# Fitting a nanobody to the loops of a Burkholderiaceae plastocyanin

The site on this Burkholderiaceae plastocyanin poses a problem of mixed chemistry. Its loops present phenylalanine, proline and methionine alongside histidine and arginine, so a binder has to cover nonpolar surface without leaving polar groups buried and unpaired.

Target sequence: MSWHAANLRRRGGPRIGPAWLAGALLASVCFAATVDASASPRTYVVSIEGMRFDPPRLTVHRGDKVVWTNRDPFPHTVSASSHAFDSRSIAANASWTHVVRRSGSYPYLCRFHPTMQGTLTVQ

Starting nanobody (VHH): EVQLVESGGGLVQPGRSLTLSCAASGFTISTAELGWYRQAPGKQRELVAAINLNVTWYADSVKGRFTISRDNAKNSIYLQMNSLRPEDTALYYCAAFDVDEGYTYWGQGTQVTVSS

In silico complex, binder last:
Amino acid sequence: MSWHAANLRRRGGPRIGPAWLAGALLASVCFAATVDASASPRTYVVSIEGMRFDPPRLTVHRGDKVVWTNRDPFPHTVSASSHAFDSRSIAANASWTHVVRRSGSYPYLCRFHPTMQGTLTVQ
Amino acid sequence: EVQLVESGGGLVQPGRSLTLSCAASGFTISTAELGWYRQAPGKQRELVAAINLNVTWYADSVKGRFTISRDNAKNSIYLQMNSLRPEDTALYYCAAFDVDEGYTYWGQGTQVTVSS
Repeated sequence: MSWHAANLRRRGGPRIGPAWLAGALLASVCFAATVDASASPRTYVVSIEGMRFDPPRLTVHRGDKVVWTNRDPFPHTVSASSHAFDSRSIAANASWTHVVRRSGSYPYLCRFHPTMQGTLTVQ
Repeated sequence: EVQLVESGGGLVQPGRSLTLSCAASGFTISTAELGWYRQAPGKQRELVAAINLNVTWYADSVKGRFTISRDNAKNSIYLQMNSLRPEDTALYYCAAFDVDEGYTYWGQGTQVTVSS
């Protein structure tokens, strides 16, 4: 009555050792290559000239920088209607830098010249 | 209290001239930025001309025809409008740009109608 016990004891132990090493190495290489989200933050320039924002519409990603450079002889502001950002006065030949942190669509204007309008879209 | 009072609007024929005036009170214009805006029926308000201490600016649609000027002794600005066209028909607003408070003061407007 003991022939079943002798034949079945060793089937479970060593069957996973050699096969799992090869599979783990291949999976690790694939995921390492795809996780490289090392894209450096980009810097965008919006020119302020002729009582206009150029470009008037800009799409960026979170973490990017946007630099407004005032080329007019007049002061300007970059003021979101949502109040998400406000440069205050940007003097003639000065610049203002904003690091975008939250996704959304941000209409903005110059508070000194309210007909000067733009939109910053953050993805 | 800041006040801006426009005057000099009216009905004129095409090709004629008109001078708008804006008298300011409650502040001194000599170091301020001021401008003229206009709004035609069914259109957005647009900046026509601006003046600060050192420079003037004009919209392309009025360059060579309109001239903004300042008289510090009268605390007033003017818009000389020459060679008027039907498309110049609008309500014209004087504006003052408060850099410290970060907003614009508006006058009540003066109507200009150019029609044959």

All structures and binding changes described here are computed predictions, with no laboratory measurement behind them. Residues are numbered sequentially along each chain, not by an antibody scheme.

In the starting model, the binder's Glu33 in CDR1 and Ala50, Asn52, Val55 and Trp57 in CDR2 surround target Phe74. In CDR3, Phe97 and Val99 meet target Phe112, while Gly102 and Thr104 hydrogen-bond to target Arg111. Each mutant is made from, and compared with, the best design so far, called the parent sequence.

## 1. Ala50 to Pro, Ile51 to Leu, Asp98 to Thr

Changing Ala50 to Pro and Ile51 to Leu in CDR2, with Asp98 to Thr in CDR3, is predicted to be neutral. Pro50 keeps the contact with target Phe74 and adds Met51, while the other two positions lose only marginal contacts. Binder Glu33 shifts from target Phe74 to Phe112 and gives up its hydrogen bond to His113, and the framework gains contact with target Pro114 and Thr115. Gains and losses may cancel, and the parent sequence stays.

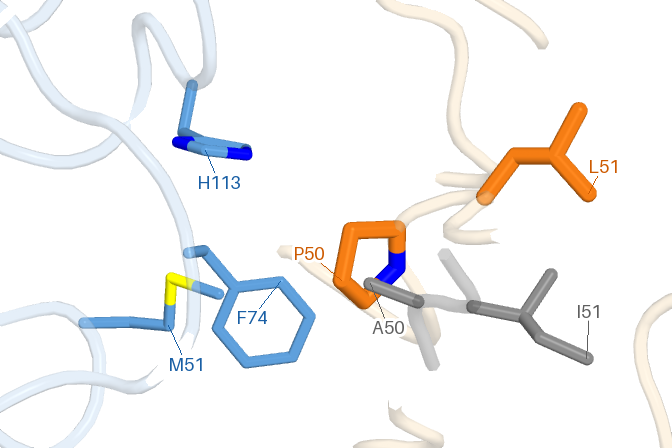
Ala50 to Pro and Ile51 to Leu, with old side chains in gray, new ones in orange, and target Met51, Phe74 and His113 in blue. In every panel, a dashed line is a polar contact in that particular model; the text counts only contacts that most of the models share.

## 2. Phe97 to Tyr

With Phe97 changed to Tyr in CDR3, predicted affinity is about the same. Phenylalanine lies against target Phe112 and His113, whereas tyrosine keeps only Phe112, and the backbone hydrogen bond from binder Gly102 to target Arg111 disappears. The contacts do not explain why these losses cost so little. The mutation is not kept.

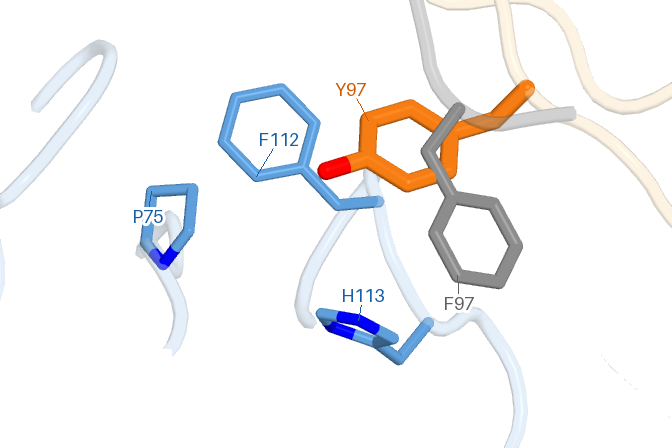
Phe97 to Tyr, with target Pro75, Phe112 and His113.

## 3. Asn52 to Val

Asn52 to Val in CDR2 makes predicted binding much weaker. Asparagine rests against target Phe74, but the mutant cannot be placed reliably on the target, so its contacts are unknown. Hydrophobicity alone is evidently not enough beside this ring. Valine's branching close to the backbone may suit the loop poorly.

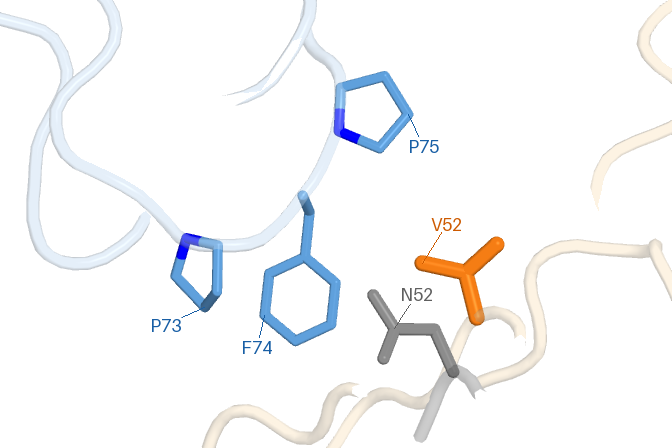
Asn52 to Val, with target Pro73, Phe74 and Pro75.

## 4. Val99 to Ile

Val99 to Ile in CDR3 leaves predicted binding essentially unchanged. Valine touches target Phe112, while the larger isoleucine makes no consistent contact, which suggests that this position contributes little. The parent sequence retains valine.

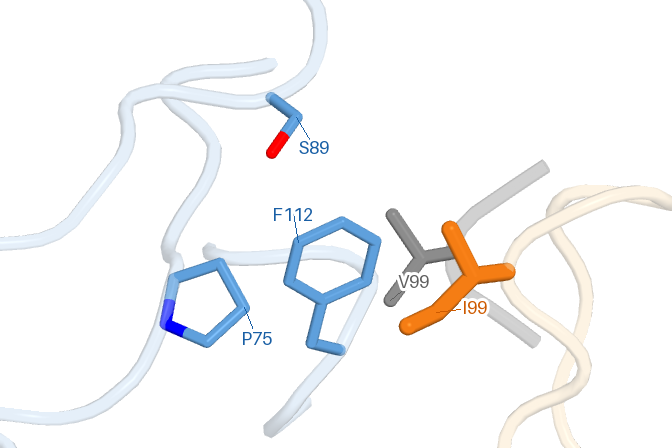
Val99 to Ile, with target Pro75, Ser89 and Phe112.

## 5. Ile51 to Val, Asn52 to Pro, Asp98 to Gly

For Ile51 to Val and Asn52 to Pro in CDR2, combined with Asp98 to Gly in CDR3, predicted affinity is far lower. Of the original residues, only Asn52 makes substantial contact, with target Phe74, and the mutant yields no dependable complex. Proline restricts the backbone and glycine loosens it, so either loop could be disturbed.

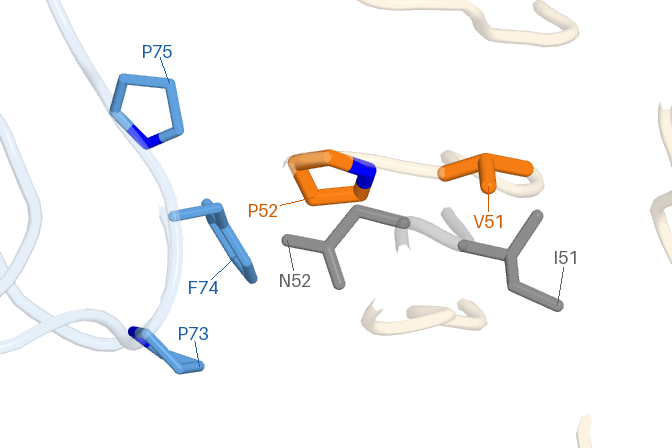
Asn52 to Pro and Ile51 to Val, with target Pro73, Phe74 and Pro75.

## 6. Asn52 to Trp, Phe97 to Trp, Gly102 to Ile

Together, Asn52 to Trp in CDR2 and Phe97 to Trp and Gly102 to Ile in CDR3 are predicted to be neutral. Trp52 extends the contact with target Phe74 to Pro73 and Pro75, and Trp97 retains target Phe112 and His113. Ile102 trades a backbone hydrogen bond to target Arg111 for packing against Arg88, Arg111 and Phe112. Broader coverage brings no net gain, perhaps because the individual effects oppose each other. None is carried forward.

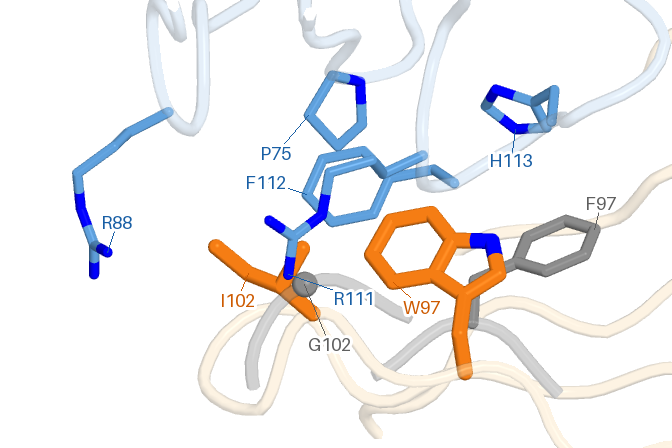
Phe97 to Trp and Gly102 to Ile, with target Arg88, Arg111, Phe112 and His113.

## 7. Glu33 to Trp

Glu33 to Trp in CDR1 is predicted to be strongly deleterious. Glutamate touches target Phe74 and hydrogen-bonds to His113, whereas the mutant has no well-defined binding position. A rigid indole is probably too bulky for this spot between target loops.

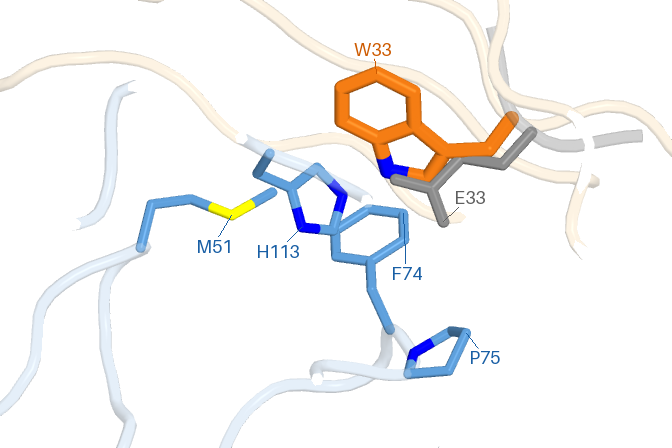
Glu33 to Trp, with target Met51, Phe74, Pro75 and His113.

## 8. Glu33 to Gln, Val55 to Phe, Tyr103 to Asn

With Glu33 to Gln in CDR1, Val55 to Phe in CDR2 and Tyr103 to Asn in CDR3, predicted affinity is higher. Gln33 rests on target Pro75 in place of glutamate's contacts with Phe74 and His113. Phe55 meets target Pro73 and Phe74, as valine does, and Asn103 loses a glancing contact with target Arg111.

Removing a charge beside nonpolar surface could help, as could laying a broader ring against proline and phenylalanine, but this mutant does not separate the effects. All three mutations enter the parent sequence.

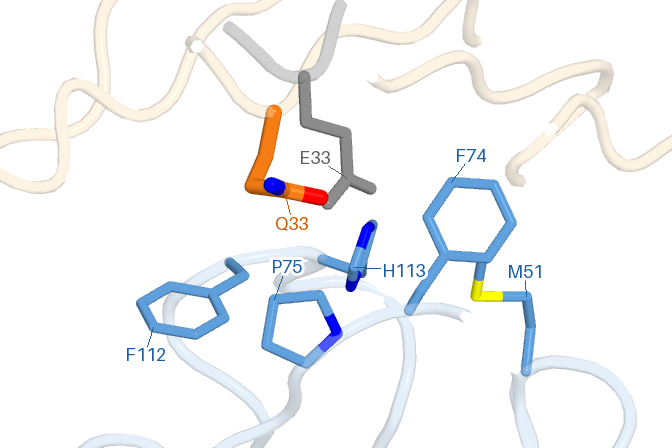
Glu33 to Gln, with target Phe74, Pro75, Phe112 and His113.

## 9. Asn52 to Trp

Asn52 to Trp, now alone, makes predicted binding much stronger. Where asparagine meets only target Phe74, this CDR2 tryptophan covers Phe74 and Pro75. Binder Gln33 also exchanges its packing against target Pro75 for a hydrogen bond to His113.

The flat indole plausibly suits the adjoining phenyl and proline rings in a way that valine cannot. The same mutation brings no net gain in mutant 6, so its value appears to depend on the residues that accompany it. Trp52 joins the parent sequence.

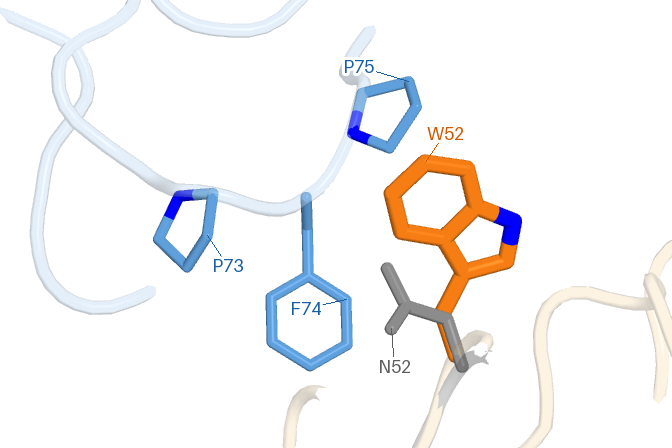
Asn52 to Trp, with target Pro73, Phe74 and Pro75.

## 10. Phe55 to Ile, Thr56 to Tyr, Phe97 to Met

Combining Phe55 to Ile and Thr56 to Tyr in CDR2 with Phe97 to Met in CDR3 lowers predicted affinity. Ile55 still reaches target Pro73 and Phe74, and position 56 still only grazes Phe74. Phe97 in this parent sequence touches target Arg111 and Phe112, but methionine keeps just Phe112. Losing either aromatic ring could account for the decline.

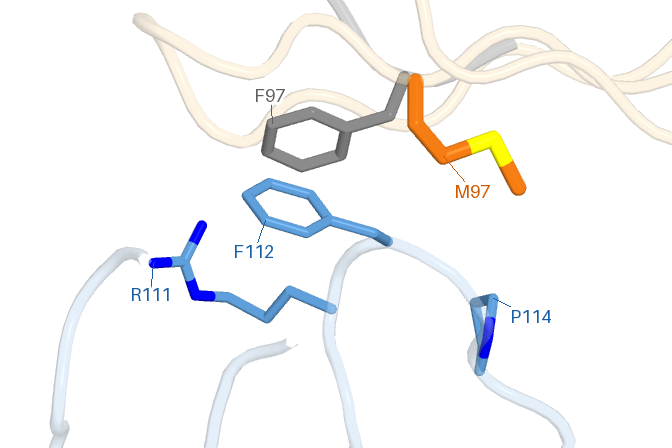
Phe97 to Met, with target Arg111, Phe112 and Pro114.

## 11. Gln33 to Thr

After changing Gln33 to Thr in CDR1, predicted binding is weaker. Glutamine hydrogen-bonds to target His113 and the Pro75 backbone and touches Phe112, while threonine only rests against Pro75. It seems too short to bridge the two target loops. Elsewhere, packing contacts with target Gly50, Arg111 and Thr115 are lost, and new ones with Phe112 and Pro114 apparently do not compensate.

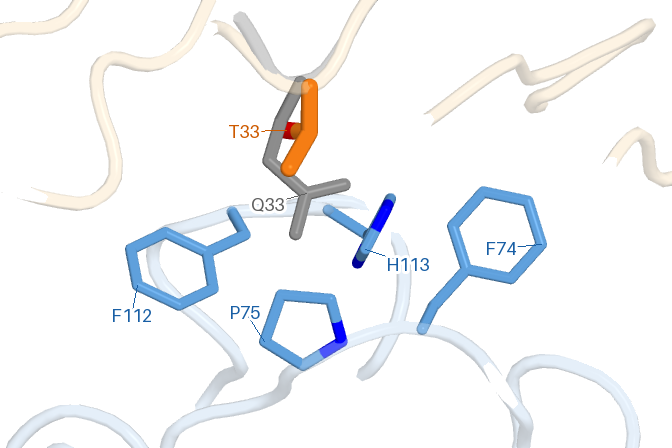
Gln33 to Thr, with target Phe74, Pro75, Phe112 and His113.

## 12. Gln33 to Ile

Gln33 to Ile is predicted to be neutral. Isoleucine cannot form glutamine's side-chain hydrogen bonds, yet it lies against target Phe112 and His113. Set beside threonine, this suggests that nonpolar contact can replace those bonds if the side chain reaches that loop. Glutamine stays in the parent sequence.

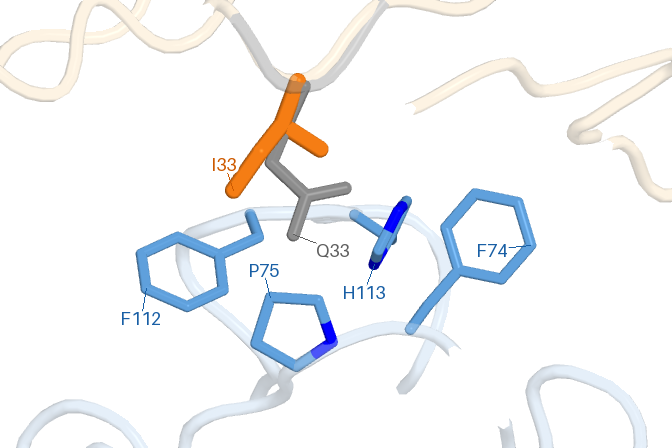
Gln33 to Ile, with target Phe74, Pro75, Phe112 and His113.

## 13. Ala50 to Tyr, Trp57 to Gly, Gly102 to Thr

The mutant carrying Ala50 to Tyr and Trp57 to Gly in CDR2 and Gly102 to Thr in CDR3 has far lower predicted affinity. In the parent sequence, Ala50 touches target Phe74, Trp57 spans target Gly50, Met51 and Phe74, and Gly102 bonds to target Arg111. No trustworthy arrangement emerges for the mutant. Removing the indole and crowding position 50 are both plausible causes, though neither is isolated.

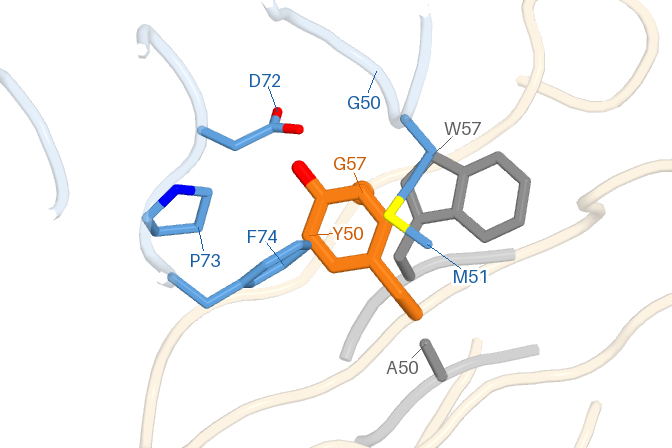
Ala50 to Tyr and Trp57 to Gly, with target Gly50, Met51, Pro73 and Phe74.

## 14. Gly102 to Glu

Gly102 to Glu in CDR3 leaves predicted affinity about level. Glutamate preserves the backbone hydrogen bond to target Arg111 and adds salt bridges to Arg88 and Arg111. The cost of taking charged groups out of water and holding flexible side chains still may offset the attraction. The mutation is not adopted.

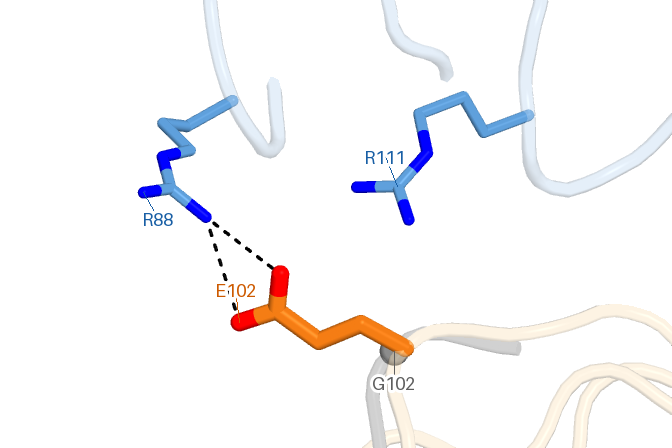
Gly102 to Glu, with target Arg88 and Arg111.

## 15. Ile51 to Pro, Trp52 to Met, Phe55 to Leu

Ile51 to Pro, Trp52 to Met and Phe55 to Leu, all in CDR2, are together predicted to be strongly deleterious. Ile51 hardly meets the target, but Trp52 and Phe55 jointly cover its Pro73, Phe74 and Pro75. The mutant's placement is too uncertain to read contacts from. The loss of both aromatic side chains, a proline-induced change in the loop, or both may be responsible.

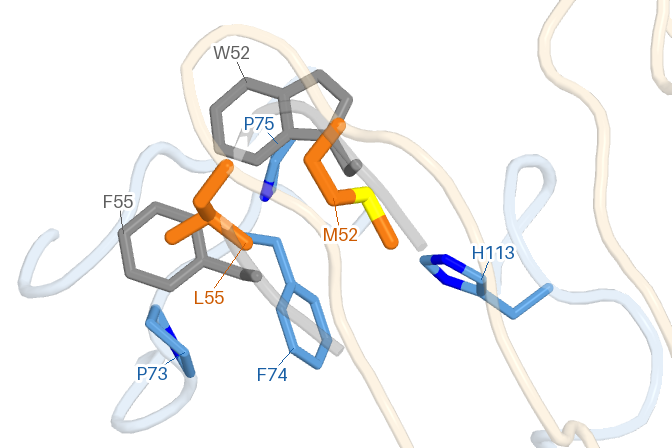
Trp52 to Met and Phe55 to Leu, with target Pro73, Phe74, Pro75 and His113.

## 16. Phe55 to Ile, Thr56 to Ile, Thr104 to Trp

With Phe55 to Ile and Thr56 to Ile in CDR2, plus Thr104 to Trp in CDR3, predicted binding is weaker. Ile55 keeps target Pro73 and Phe74 as partners, and position 56 remains peripheral. Trp104 replaces a hydrogen bond to the backbone of target Arg111 with packing against Arg111 and Pro114. That trade may be unfavorable, although Phe55 to Ile, shared with mutant 10, is also a candidate.

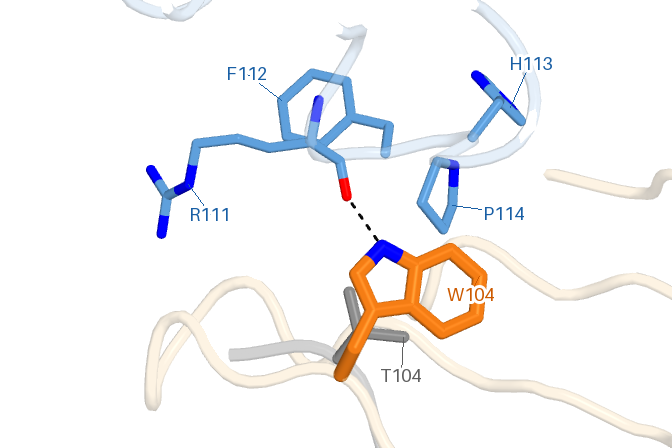
Thr104 to Trp, with target Arg111, Phe112, His113 and Pro114.

## 17. Gln33 to Glu, Phe55 to Val, Gly102 to Leu

Reverting Gln33 to Glu in CDR1 and Phe55 to Val in CDR2, while changing Gly102 to Leu in CDR3, makes predicted affinity much lower. Glu33 still bonds to target His113 and now touches Phe74, but loses Phe112 and the bond to the Pro75 backbone. Val55 offers a smaller surface to target Pro73 and Phe74. Leu102 lies against target Arg111 and Phe112 without the backbone hydrogen bond, and binder Phe97 loses its contact with Arg111. The result agrees with mutant 8 in favoring Gln33 and Phe55 as a pair, though Leu102 may contribute.

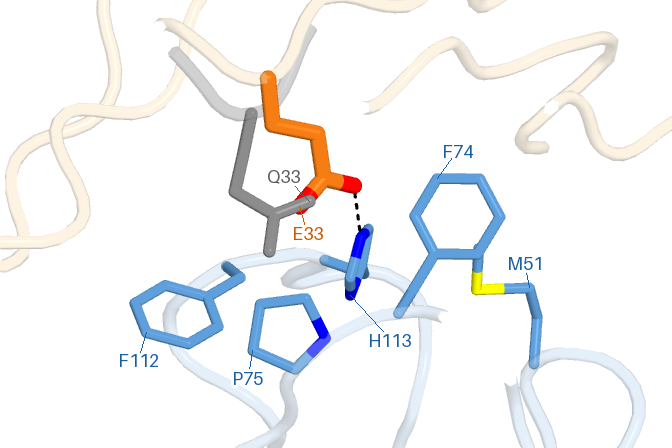
Gln33 to Glu, with target Phe74, Pro75, Phe112 and His113.

## What this target wants from a binder

The best design is mutant 9, which carries Glu33 to Gln, Asn52 to Trp, Val55 to Phe and Tyr103 to Asn. Its predicted binding is much stronger than that of the starting nanobody, and its interface is modelled with confidence.

Final sequence: EVQLVESGGGLVQPGRSLTLSCAASGFTISTAQLGWYRQAPGKQRELVAAIWLNFTWYADSVKGRFTISRDNAKNSIYLQMNSLRPEDTALYYCAAFDVDEGNTYWGQGTQVTVSS

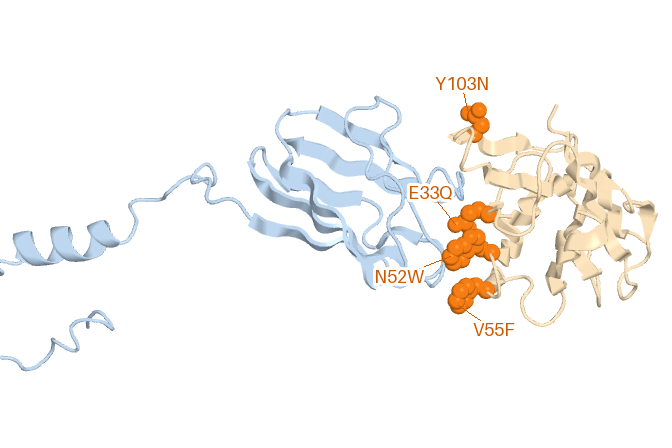
The whole final complex, with the target in pale blue, the binder in pale orange and side chains that differ from the start as orange spheres.

The predictions favor an aromatic CDR2 around target Phe74 and its flanking prolines. The clearest evidence is for binder Trp52, while support for Phe55, Trp57 and a small residue at position 50 comes only from combined mutations. At binder position 33, they favor an uncharged, medium-sized side chain that reaches target Phe112 and His113, with glutamine and isoleucine about equal.

Along target Arg111 and Phe112, the predictions are consistent with keeping an aromatic residue at binder position 97 and the hydrogen bonds of Gly102 and Thr104, although positions 99 and 102 tolerate some change. The framework completes the modelled interface, with Leu47 on target Met51, Trp106 on target Pro114, and Tyr37 and Arg45 on target Thr115.

The predictions argue against valine at binder position 52, tryptophan or threonine at 33, and combinations that strip aromatic rings from CDR2 or put proline at 51 or 52. Added salt bridges to the target's arginines bring no predicted gain.